# A nanobody against a TusA family sulfurtransferase

Target, a TusA family sulfurtransferase from a Calditrichota bacterium, or possibly one domain of it: MTIVVSKCLDCRGMDVFVSILKLPAALAPLRKGEVLELLSDDPAAHLDIAAWSRLTGYKLLDIYAREDFTRFFIQK

Starting nanobody: QVQLQESGGGLVQAGGSLRLSCVASGRTFSIYDTVWFRQAPGKERKFVAAILGDGTLYAESVKGRFTISRDNAKNTVHLQMNSLKPEDTAVYYCHSRDDSTGEYYWGKGTQVTVSS

The two are predicted to dock like this:
Amino acid sequence: MTIVVSKCLDCRGMDVFVSILKLPAALAPLRKGEVLELLSDDPAAHLDIAAWSRLTGYKLLDIYAREDFTRFFIQK
Amino acid sequence: QVQLQESGGGLVQAGGSLRLSCVASGRTFSIYDTVWFRQAPGKERKFVAAILGDGTLYAESVKGRFTISRDNAKNTVHLQMNSLKPEDTAVYYCHSRDDSTGEYYWGKGTQVTVSS
Repeated sequence: MTIVVSKCLDCRGMDVFVSILKLPAALAPLRKGEVLELLSDDPAAHLDIAAWSRLTGYKLLDIYAREDFTRFFIQK
Repeated sequence: QVQLQESGGGLVQAGGSLRLSCVASGRTFSIYDTVWFRQAPGKERKFVAAILGDGTLYAESVKGRFTISRDNAKNTVHLQMNSLKPEDTAVYYCHSRDDSTGEYYWGKGTQVTVSS
């Protein structure tokens, strides 16, 4: 993995809908091209974050699914 | 009980093609979103492709080579993999939601091995 992360937003324990609501504020201070790492353990996150990326145009660089949570890499 | 099963994996030379299938027992995929992940030994499961409603999304490493599609009549999602490379070697998993329960399921995985 060669992705350099500028900020980590830890949303474990949260519904994916709450995570999505937090994403704009977490992305706001980043410069164009910088990467936010989102952590989520909501089973819905694999599908809903990918759909959010497609609808909003924020690029989802990668998703790494672990047994206990998933790491999403979102580019400003 | 919903169960997902992948098939179509195997050994192929670089540049070759494989078609993976993900079948959900007792359910239709016509309204269910599906994601393919892959896992190489010692690594995390990494996103490959998704079919989300009428739309698709691909990891950059597979764009132009892999195509995800859905066959509603057979309750099956396919992953067509062309121009395969050794770095595509992994166990491929499908992941989908059971709309009736809201629960998410992983398939058991199918091995894809690409020899140089």

The site comprised a target helix running from H46 to R54, the neighboring loop residues P43 and A44, and a strand from D62 to A65, flanked by R66 and R71. The nanobody's CDRs lay mainly against the helix. Its framework residues R45 and F47 made backbone hydrogen bonds to the strand, while its E44 formed salt bridges with target R66 and R71, and its K46 with target D62. Residues are numbered sequentially along each chain, not by an antibody scheme.

All structures and effects on binding were computed, and none was measured. Each variant was built from the working design, the best so far, and compared with it.

## CDR1 and CDR2 along the helix

The first mutation was L57→F in CDR2, where the leucine had packed against target A50. With it, predicted affinity slipped. The variant could not be placed on the target reliably, so no new contacts could be read and the cause remained unclear.

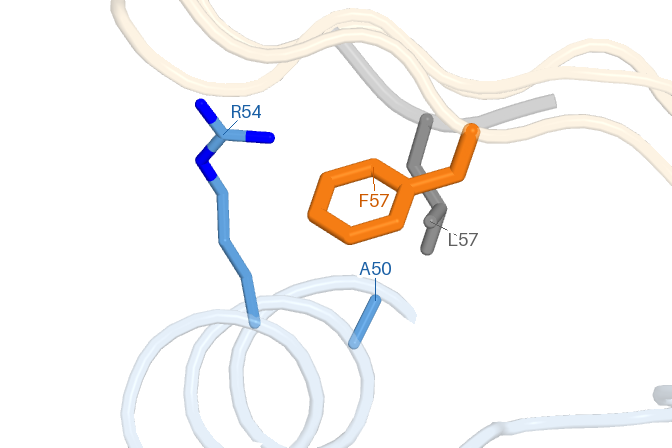
L57→F near target A50 and R54, with the old side chain gray, the new one orange and target residues blue. Here and below, any dashes link polar atoms that lie close in one sampled model; the discussion ignores those that don't recur across predictions.

G55→Y added an aromatic ring to CDR2 where the glycine had only grazed target R54. Taken on its own, it appeared to disfavor binding in the prediction. No dependable binding position emerged. Glycine allows backbone angles that other residues resist, but nothing showed whether that mattered here.

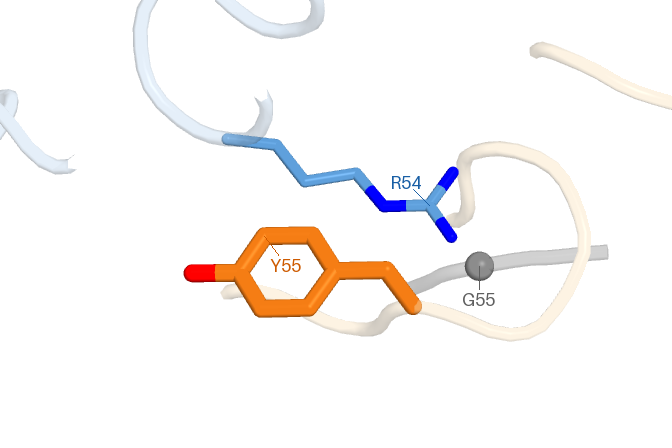
G55→Y beside target R54.

In CDR1, D33→I replaced an aspartate that rested on target L47. The resulting binder was expected to bind worse. Isoleucine looked like a natural partner for leucine, yet the modelled complex was uncertain, and matching hydrophobic side chains was evidently not enough.

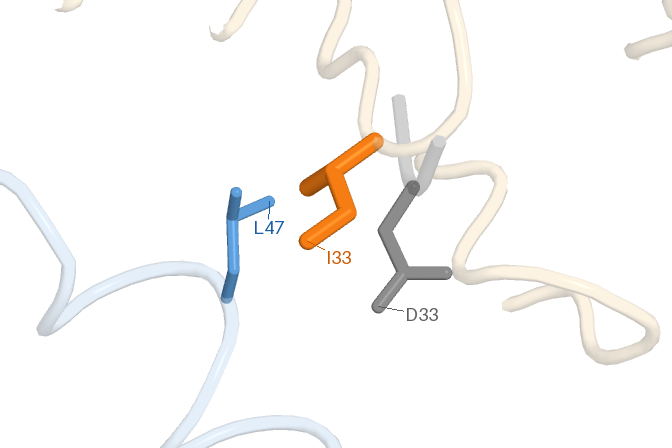
D33→I beside target L47.

L57→K put a flexible, positively charged side chain in place of the leucine on target A50. This complex was computed to be less tight than that of the working design, and its geometry was unresolved. An alanine offers a charge nothing to pair with, though the uncharged phenylalanine had also lost ground. The starting sequence remained the working design.

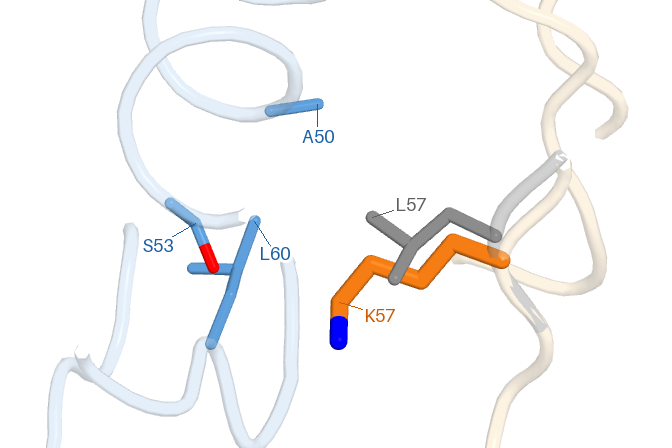
L57→K with target A50, S53 and L60.

## Around target H46, L47 and P43

V35→S exchanged a CDR1 valine that packed on target L47 for a smaller, polar residue. It greatly improved predicted binding, and the variant became the working design. The serine hydrogen-bonded to target H46, and the nanobody shifted on the site. Binder E44 gained packing against target R71, while binder D33 left target L47 and binder F37 left target H46 and I63. A short hydroxyl side chain probably suited the histidine's polar ring, although the shift may also have contributed.

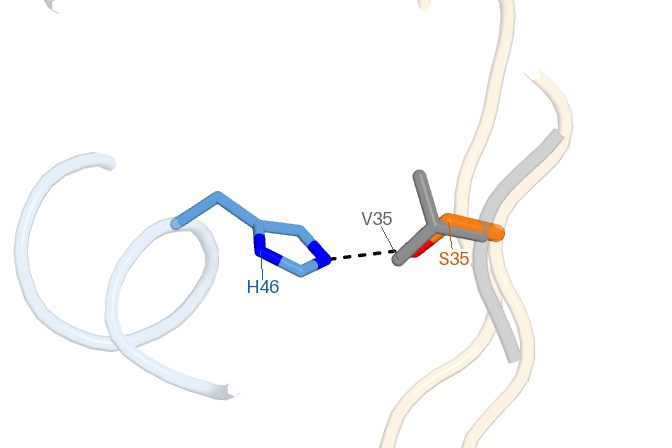
V35→S at target H46, with the old binder laid onto the new pose.

The next variant combined S35→L, L52→S, L57→F and Y104→F. In the working design, S35 bonded to target H46, L52 packed on target H46 and L47, L57 on target A50, and Y104 on target P43. Together, the mutations made predicted binding weaker.

The nanobody moved again. Its L35 packed on target H46 and L47 without the hydrogen bond, and S52 touched only L47. Binder F57 spread over target A50, A51 and R54, and F104 reached target P43 and L47. Losing the serine's bond may have outweighed the added packing, but no single mutation could be blamed.

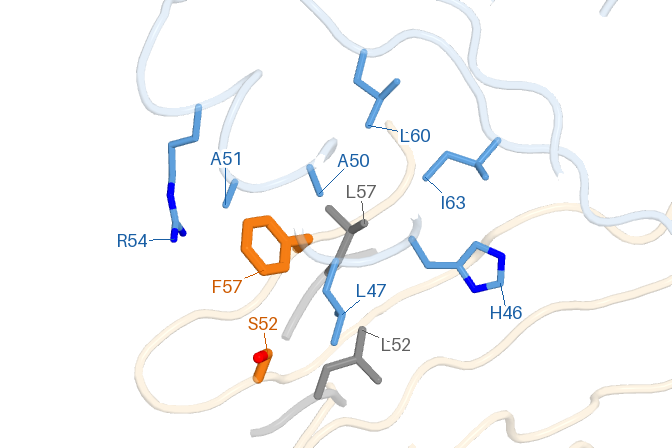
L57→F and L52→S with target H46, L47, A50, A51 and R54.

Y104→A removed the CDR3 ring that lay on target P43. Here, computed affinity was about preserved, and the working design was kept. The alanine only skimmed target P43 and A44. As the nanobody resettled, its D33 regained target L47 and its F37 regained target H46 and I63, while its E44 lost the packing on R71. The ring seemed dispensable, perhaps because other contacts compensated.

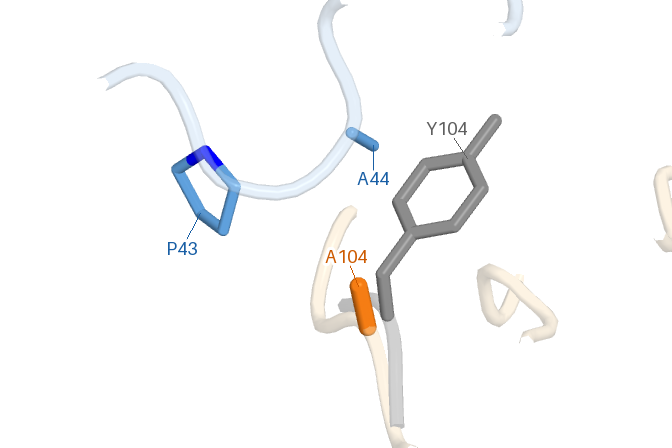
Y104→A near target P43 and A44, with the old binder laid onto the new pose.

S35→Q lengthened the side chain that hydrogen-bonded to target H46 while keeping it polar. By itself, it was predicted to disfavor binding strongly. No trustworthy placement was found. Considered alongside valine and leucine, this suggested that position 35 needed to be both small and polar.

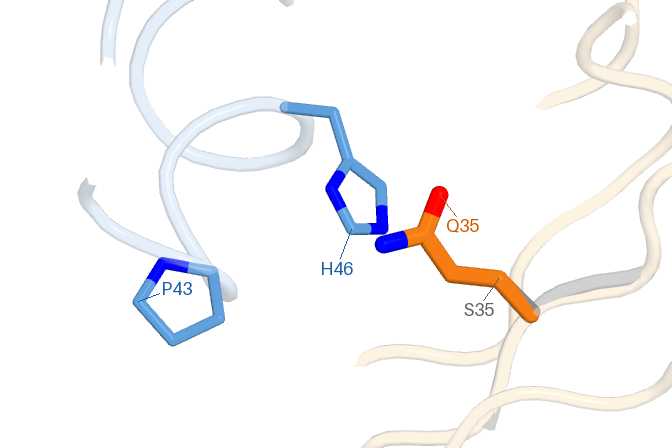
S35→Q near target P43 and H46, with the variant laid onto the earlier design's pose.

## CDR2 facing target H46 to R54

A50→H enlarged the binder's own A50, which had made only slight contact with target H46. This variant was expected to bind the target worse. The histidine did pack on target H46 and L47, so added contact brought no benefit. It may have crowded a space better suited to a methyl group.

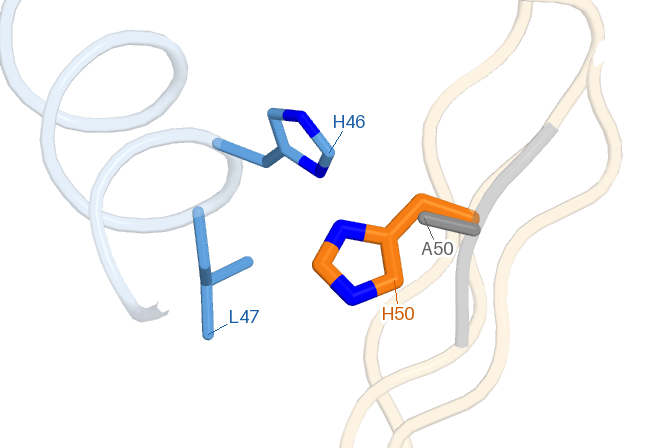
Binder A50→H against target H46 and L47.

L52→Y replaced the leucine lying on target H46 and L47. The complex was predicted to be tighter, and this variant became the working design. The tyrosine packed on L47 alone, and binder D33 returned to that same target residue. A broad ring may have covered the leucine well, but the contacts did not clearly explain the gain.

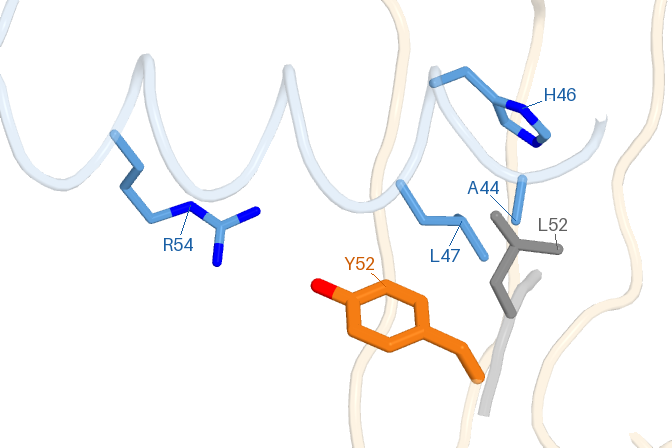
L52→Y with target A44, H46, L47 and R54.

A50→P altered the binder alanine that now sat at the edge of target L47. It sharply weakened predicted binding. The proline held no consistent contact with the target, and binder Y52 lost its packing on L47. Proline restricts the backbone and lacks an amide hydrogen, so it may have distorted the base of CDR2.

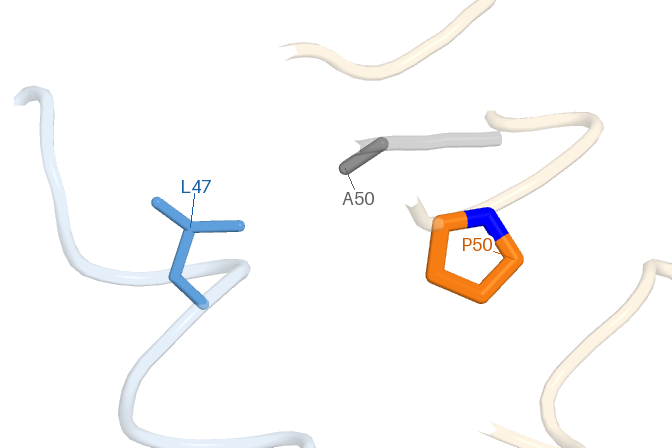
Binder A50→P near target L47.

Y52→L, G55→Q, L57→F and Y104→A were then made together. Beforehand, binder Y52 rested on target L47, L57 on target A50 and Y104 on target P43, while G55 had no lasting contact. The combination made computed binding much stronger, and all four mutations were carried into the working design.

The restored L52 kept the contact with target L47, and A104 packed on P43. Binder Q55 hydrogen-bonded to target R54, and F57 covered target A50, A51 and R54. Elsewhere, binder F37 recovered target H46 and I63, binder H95 bonded to the backbone of target P43, and binder D33 left L47.

Small alanines and the flat face of an arginine can make a good surface for an aromatic ring. Still, F57 had appeared in two poorer variants, so any benefit probably depended on its surroundings. The gain could be credited only to the set.

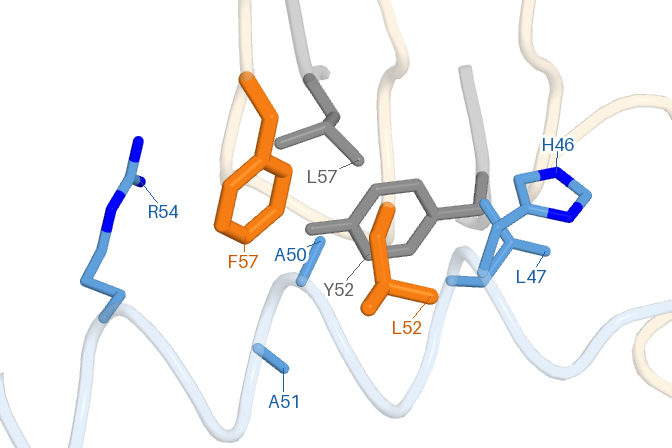
L57→F and Y52→L along target H46, L47, A50, A51 and R54.

## CDR3 and the contacts with target R54

H95→E changed the CDR3 histidine that bonded to the backbone of target P43 and packed on target A44 and H46. With this mutation, predicted affinity fell steeply. The variant had no well-defined position on the target. A charged glutamate cannot donate a hydrogen bond to a backbone carbonyl, and its charge may have been costly to bury.

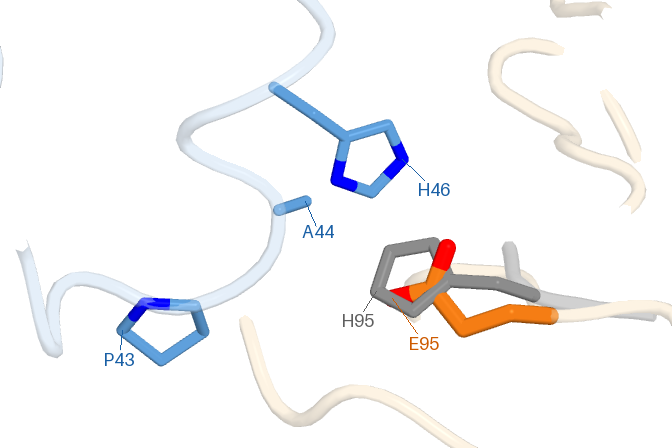
H95→E near target P43, A44 and H46.

Q55→D replaced the glutamine bonded to target R54 with a shorter, acidic residue. Taken alone, it appeared roughly binding-neutral in the prediction, and Q55 was retained. Despite its complementary charge, the aspartate only brushed the arginine. The glutamine's hydrogen bond therefore seemed to contribute little by itself.

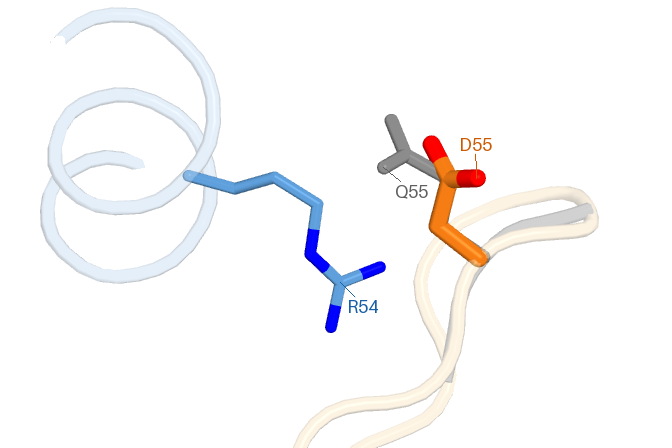
Q55→D beside target R54.

Another variant carried T56→K, F57→Y, R97→S and A104→G. The backbone of binder T56 had bonded to target R54, and F57 had covered target A50, A51 and R54. Binder R97 had packed on target A44 and L47 and formed a salt bridge with D48, while A104 had rested on target P43. This binder was expected to bind far worse.

Its Y57 kept the phenylalanine's contacts, but K56, S97 and G104 were left only grazing target R54, A44 and P43, respectively. Binder H95 lost target A44, and binder D33 regained L47. The missing salt bridge and a positive lysine near R54 were plausible causes, though neither was tested alone.

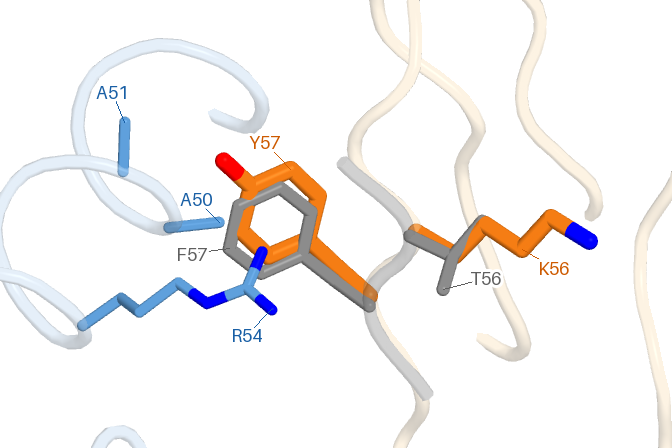
F57→Y and T56→K with target A50, A51 and R54.

L52→V, Q55→W, T56→D and R97→W were also combined. They replaced the leucine on target L47, the two residues bonded to target R54, and the arginine paired with target D48. The modelled complex was much less tight than that of the working design.

Binder V52 still packed on target L47, joined by D33. Binder W55 lay on target A51 and W97 on target P43 and A44, while D56 scarcely reached R54. The salt bridge and the hydrogen bonds to R54 were gone, as was the packing of binder F37, H95 and A104 on target I63, A44 and P43, respectively. Bulky rings apparently did not make up for these losses, but the individual effects could not be separated.

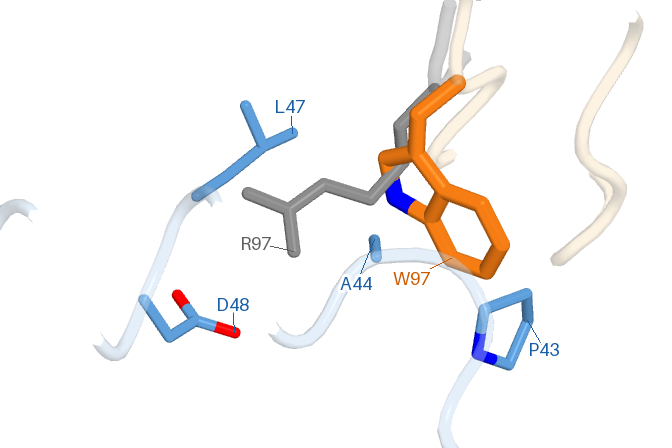
R97→W with target P43, A44, L47 and D48.

## What the target wants from a binder

The best design carried V35→S, G55→Q, L57→F and Y104→A, with position 52 back at leucine. Its interface was modelled with confidence, and it was predicted to bind far better than the starting nanobody.

Best design: QVQLQESGGGLVQAGGSLRLSCVASGRTFSIYDTSWFRQAPGKERKFVAAILGDQTFYAESVKGRFTISRDNAKNTVHLQMNSLKPEDTAVYYCHSRDDSTGEAYWGKGTQVTVSS

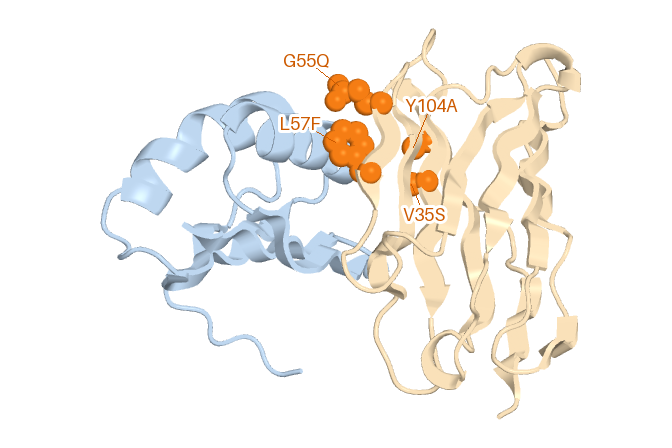
The whole final complex, with the target pale blue, the binder pale orange and side chains that differ from the start as orange spheres.

The predictions most clearly favored a small hydrogen-bonding serine at binder position 35, facing target H46, and histidine at 95, beside target P43, A44 and H46. They also favored alanine at binder 50 and a sizeable hydrophobic residue at 52, leucine or tyrosine, against target L47. Phenylalanine at 57 suited target A50, A51 and R54 only in the right context. Binder T56 at target R54 and binder R97 at target D48 seemed worth keeping, although they were only changed together and alongside other mutations. Position 55 accepted glutamine or aspartate, and 104 did not need a ring.

The framework supplied the rest of the interface and was never mutated. Its R45 and F47 made backbone bonds to the target strand, F37 and W106 packed against that strand, and E44 and K46 paired with target R66, R71 and D62.

The predictions argued against larger side chains at binder 35, histidine or proline at 50 and glutamate at 95. On the starting design, they also disfavored isoleucine at 33, tyrosine at 55 and lysine at 57. Overall, they favored well-placed polar contacts around a compact hydrophobic patch over extra bulk.